# Substitutions in a minibinder against an EthD family reductase

The target was an EthD family reductase from Burkholderiaceae.

Target sequence: MHRLIVLHPLPDDPSAFRRYYQEVHMPIAALTPGMLACRYQFDVKGFGSGPSNLVCVYEADFPDEDAMKKAFTTREGLAVLQDVANLPTRLHPQVFHFKVENYRPDGSLAIGCESRKGGA

Starting binder sequence: MSESEESFAERIFRELERIAEFFERGGLPVDDIKYLLSVLMDADVSPKVKWVLSFMLEVLEWMAEKLSED

All structures and changes in binding described here were predicted, not measured.

The first design combined E17M, A20I and V52I. In the binder, E17 and A20 on helix 1 made no lasting target contact, while V52 on helix 3 lay against target L81, V84 and A85. Following these substitutions, the target was predicted to be bound better than by the starting binder. M17 and I20 both reached target L78, I20 also met T73, and I52 kept V84 and A85. Extending the nonpolar contact to helix 1 probably helped. This became the working design, the basis for further substitutions.

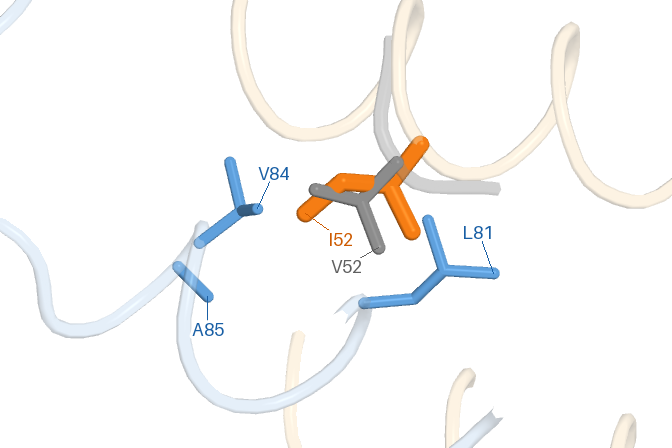
V52I beside target L81, V84 and A85, with the old side chain gray, the new one orange and target residues blue. Each close-up shows one of several predicted models, with close polar atoms joined by dashes; the description keeps to bonds found in a majority of the models.

The next design carried K48E, W51H and M56I on helix 3. K48 had hydrogen-bonded to the target backbone at V84, A85, L87 and T89; W51 had covered V84, H92, P93 and V95; and M56 had touched L78 and L81. When these substitutions were applied, predicted binding weakened, and no reliable complex emerged. Glutamate cannot donate lysine's hydrogen bonds, which was one possible cause.

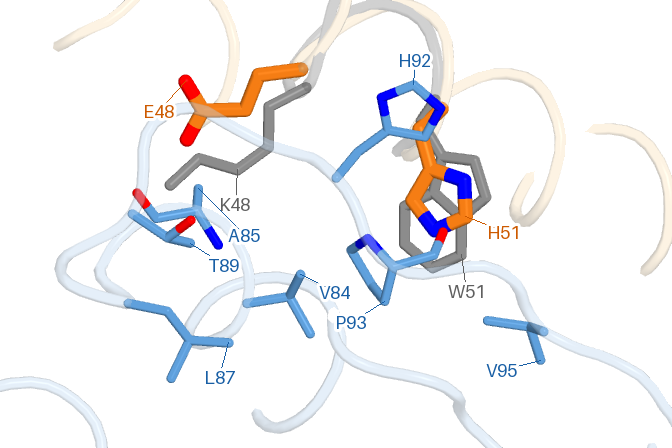
K48E and W51H with target V84, A85, L87, T89, H92, P93 and V95.

P47K, E58M and M63E also altered helix 3. P47 had grazed target H92, E58 had grazed K69 and H97, and M63 had rested on T73. The variant was expected to bind less tightly than the working design. Its placement on the target was uncertain, so contacts could not explain the loss.

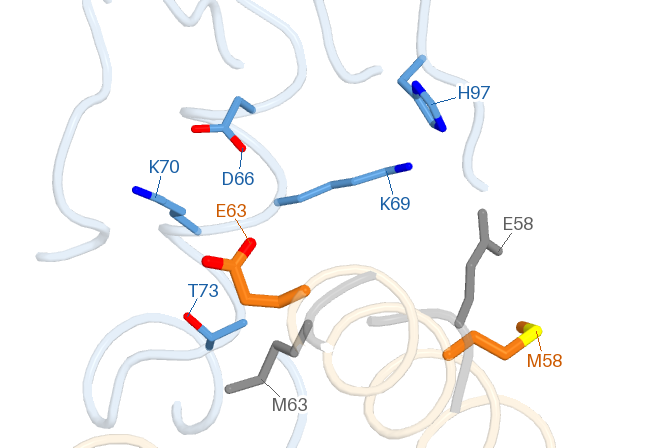
M63E and E58M near target K69, T73 and H97.

I20G, F55V and M63R replaced side chains that had touched target T73 and L78 (I20), F72, L81 and V95 (F55), and T73 (M63). The variant showed about the same computed binding and was not kept. G20 only brushed L78, V55 retained just L81, and R63 stayed on T73. Either the lost packing was dispensable or the arginine offset it.

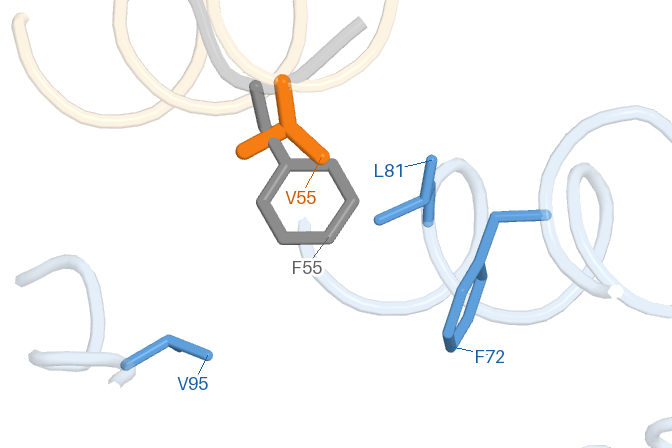
F55V with target F72, L81 and V95.

I52F, M56Y and V59W placed aromatic rings along helix 3, where I52 had met target V84 and A85, M56 had met L78 and L81, and V59 had met F72. The combination was predicted to be strongly unfavorable for binding. No dependable bound structure was obtained; together, the rings may have been too bulky for this face.

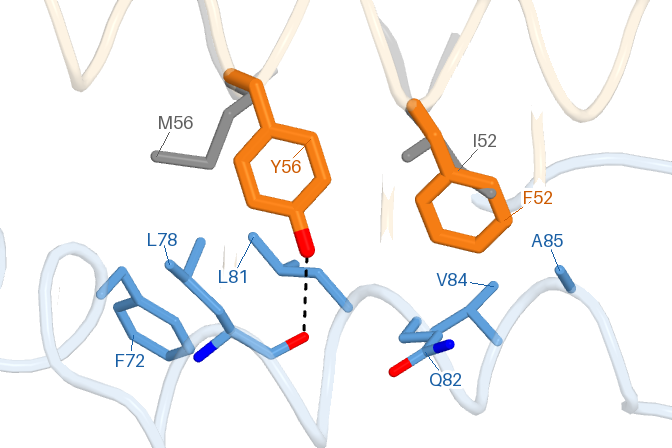
I52F and M56Y facing target L78, L81, V84 and A85.

V49I added a methylene group to a helix 3 residue without persistent target contact. Of the working design and this variant, the better predicted binder was the variant, and I49 was carried forward. It only skimmed target A85, so the gain may have reflected subtle packing at the rim or a steadier helix.

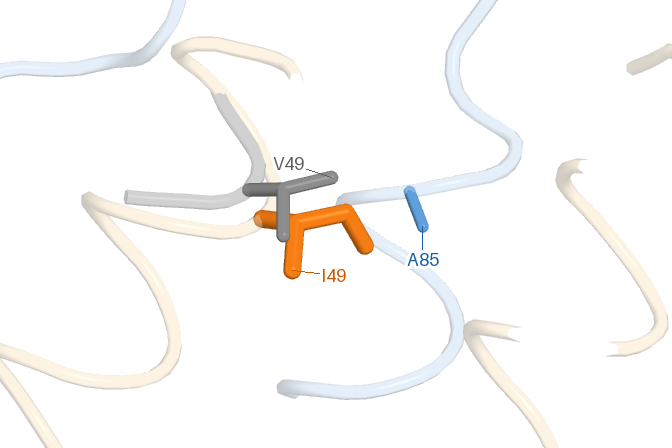
V49I near target A85.

I52V and M63R were then paired. I52 had lain against target L81, V84 and A85, and M63 against T73. Following these substitutions, the target was expected to be bound better, and both entered the working design. V52 lost L81, but R63 added a hydrogen bond to the T73 backbone, and binder E24 formed a salt bridge with target R75. Arginine plausibly suited T73 by offering both a long stem for packing and a polar tip.

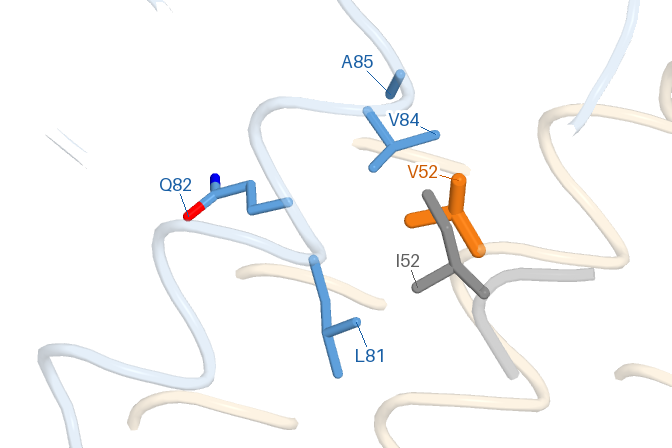
I52V with target L81, Q82, V84 and A85.

Another design brought E6R, E21D and V52I. E6 had been clear of the target, E21 had grazed target R75, and V52 had touched V84 and A85. With these applied, modelled binding strengthened, and this became the working design. D21 took over the R75 salt bridge from E24, I52 regained L81, and R6 stayed clear. Binder F13 settled against target L78 and L81, and binder L16 against L78. The shorter acid may have drawn helix 1 closer, although its effect was not isolated.

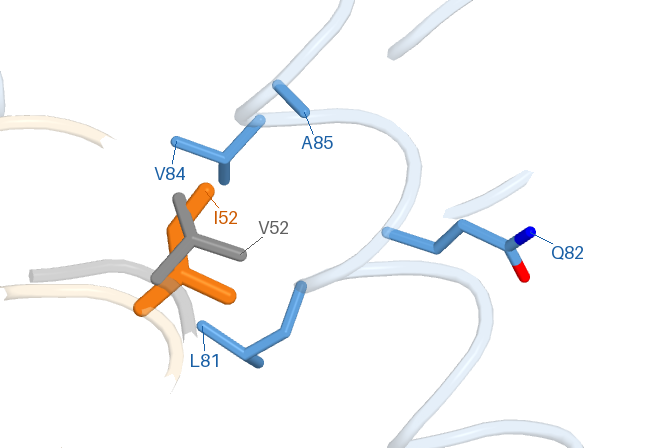
V52I with target L81, Q82, V84 and A85.

Among the binder residues changed by R18D, V59F and E69A, only V59 had engaged the target, at F72 and T73. This variant was expected to bind less tightly than the working design. F59 reached target K69, F72 and L81, but binder F13 and L16 left L78. The larger ring may have propped the surfaces apart.

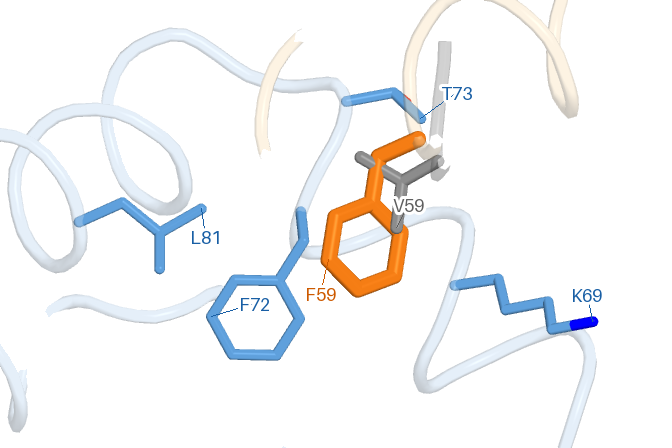
V59F among target K69, F72, T73 and L81.

E10D, F13T and E65K changed two noncontacting glutamates and the helix 1 ring that had covered target L78, L81 and Q82. The variant showed greatly reduced predicted binding. T13 kept only Q82, which D10 also grazed, and binder W51 and I52 lost L81. Threonine was probably too small and polar to cover the leucines.

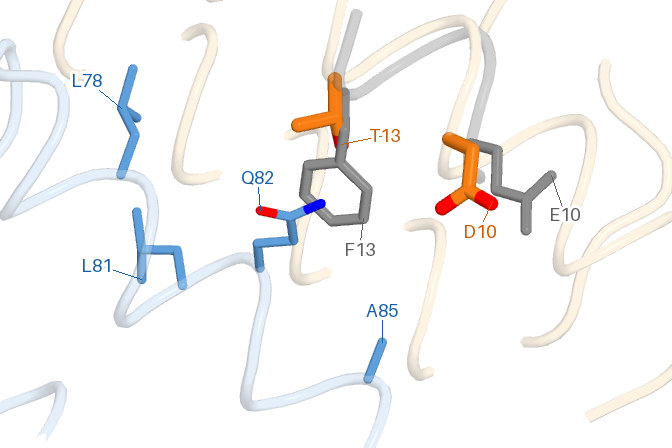
F13T and E10D near target L78, L81 and Q82.

F13T was also combined with M41E and F55T. F13 had covered target L78, L81 and Q82, F55 had touched F72 and L81, and M41 on helix 2 had no regular partner. This set was computed to be highly unfavorable for binding. T13 scarcely reached Q82 and T55 lost F72, suggesting a depleted hydrophobic core at the interface.

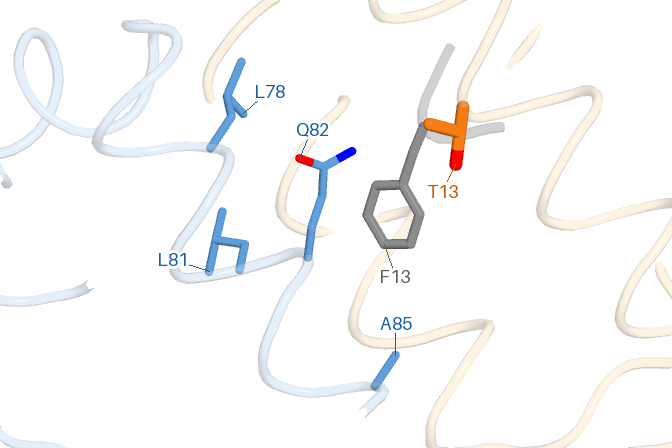
F13T with target L78, L81, Q82 and A85.

G27E altered a binder loop residue outside the interface. Of the two designs, the working design was by far the better predicted binder. E27 made no stable target contact either, yet binder F13 lost target L78 and L81, and L16 lost L78. Glycine permits backbone angles that other residues resist, and may have let the loop position helix 1.

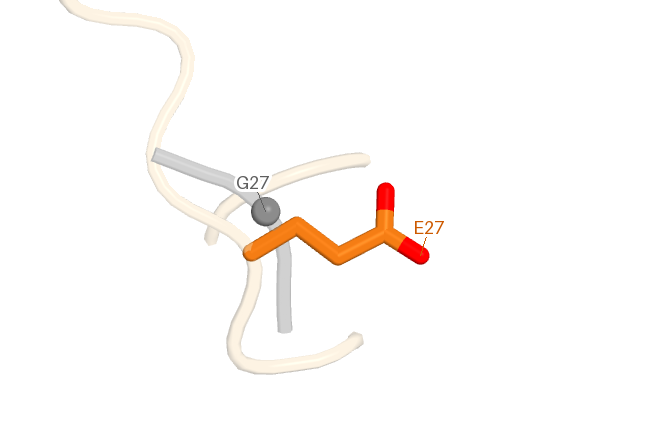
G27E, with no target residue near enough to be drawn.

F13V, M17Y and F55T replaced residues that had met target L78, L81 and Q82 (F13), R75 and L78 (M17), and F72 and L81 (F55). Following these substitutions, the target was predicted to be bound worse. Y17 kept R75 and hydrogen-bonded to Q82, but V13 merely brushed Q82 and T55 held only L81. The new bond apparently did not repay the lost packing.

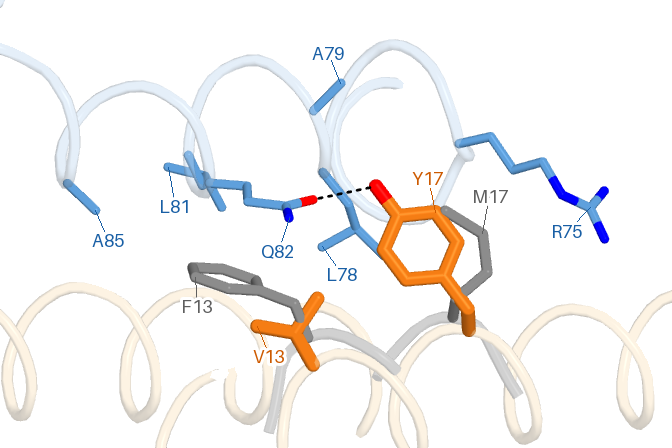
F13V and M17Y near target R75, L78, L81 and Q82.

F13T was then made alone, removing the ring from target L78, L81 and Q82. When it was applied, computed binding weakened sharply. T13 hardly reached Q82, and binder L16 and M17 both left L78. This substitution thus sufficed for a large predicted loss, probably because the phenylalanine also seated its neighbors.

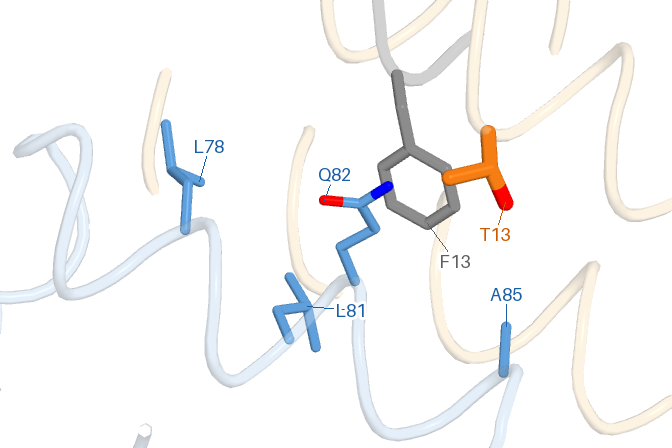
F13T beside target L78, L81, Q82 and A85.

In the design carrying L16F, D21H and K66R, the original L16 had touched target L78, while D21 and K66 had formed salt bridges with target R75 and D66, respectively. The variant was expected to bind far less tightly than the working design. F16 and R66 kept their partners, but H21 only grazed R75, and binder F13 left both target leucines. The lost charge pair, crowding by F16, or both could have been responsible.

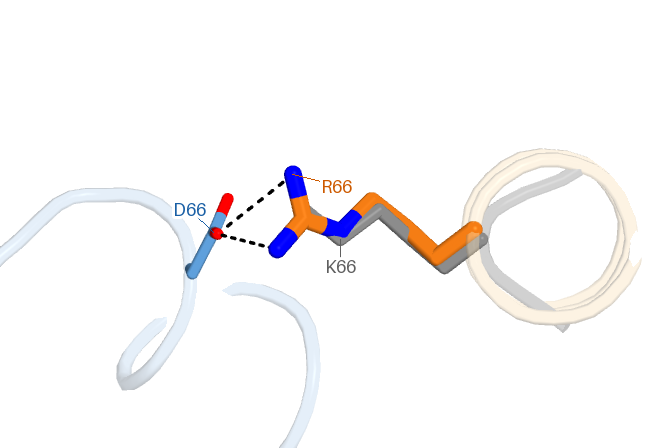
Binder K66R opposite target D66.

E24Q, K48R and K66Y changed binder residues that had, in turn, skimmed target T73, hydrogen-bonded to the backbone of V84, A85, L87 and T89, and paired with D66. The variant showed much poorer modelled binding. R48 preserved those hydrogen bonds and Q24 bonded to the T73 backbone, but Y66 traded the salt bridge for packing against K70. Binder R25 also approached target R75, and F13 and L16 left L78. Poorer charge matching and looser helix 1 packing were plausible causes.

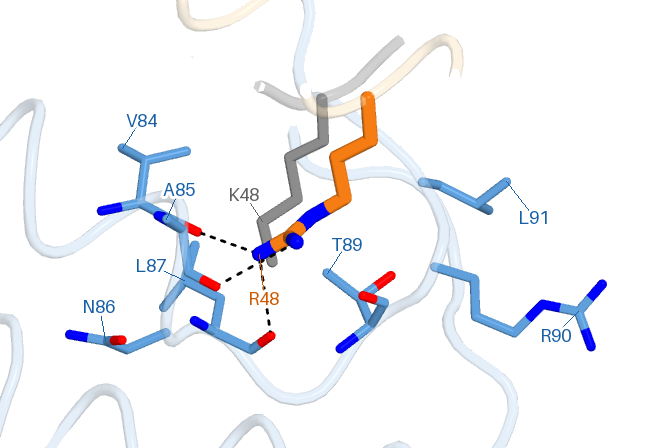
K48R with target V84, A85, L87 and T89.

K48Q, I52T and F55P altered the same backbone-binding lysine and the residues covering target L81, V84 and A85 (I52) and F72 and L81 (F55). Together they were predicted to be very unfavorable for binding. Q48 and P55 made no sustained contact, and T52 kept only A85. Glutamine probably lacked the reach and charge to replace lysine, while proline may have distorted helix 3.

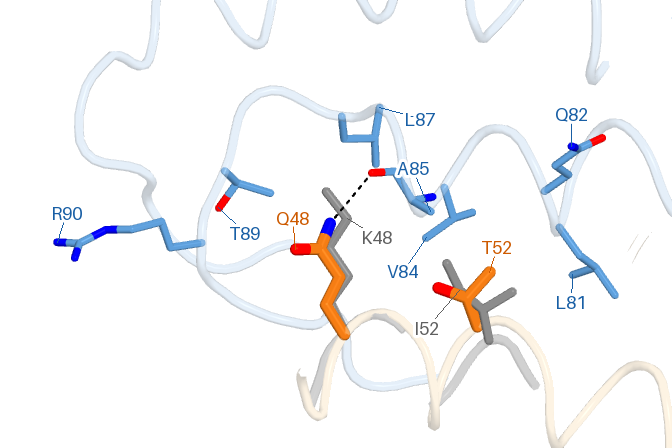
K48Q and I52T near target L81, V84, A85, L87 and T89.

The best design overall was the one produced by E6R, E21D and V52I. Relative to the start it carried E6R, M17 in place of glutamate, A20I, E21D, V49I, V52I and M63R, and it was predicted to bind far better, with a confidently modelled interface.

Final sequence: MSESERSFAERIFRELMRIIDFFERGGLPVDDIKYLLSVLMDADVSPKIKWILSFMLEVLEWRAEKLSED

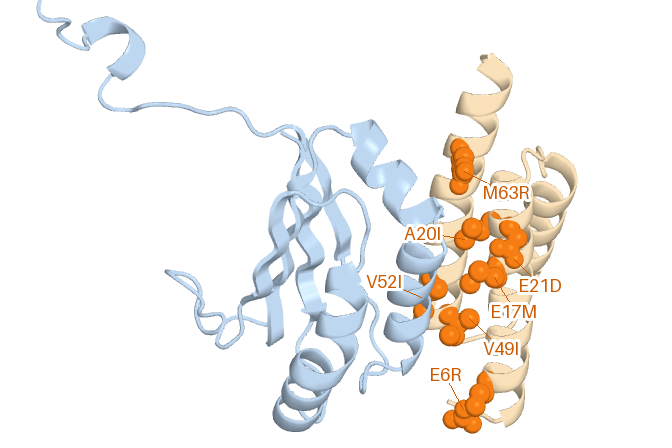
The final complex, with the target pale blue, the binder pale orange and side chains that differ from the start as orange spheres.

The predictions favored a binder that covered target L78 and L81 with nonpolar side chains from two helices. On helix 1, the best-supported requirement was a large hydrophobic residue, F13, accompanied by L16, M17 and I20. Helix 3 supplied aromatic W51, F55 and W62 and aliphatic I52, M56 and V59. Both valine and isoleucine were accommodated at 52, while isoleucine was preferred at 49. Around this core, the favored design offered K48 and R63 to the target backbone, and paired D21 and K66 with target R75 and D66, although none of these polar residues was tested alone.

The predictions most directly disfavored threonine at binder position 13 and glutamate in place of the loop glycine at 27. The combined substitutions also argued against added aromatic bulk at 52, 56 and 59, loss of the positive charge at 48, broken salt bridges, and proline in the middle of helix 3.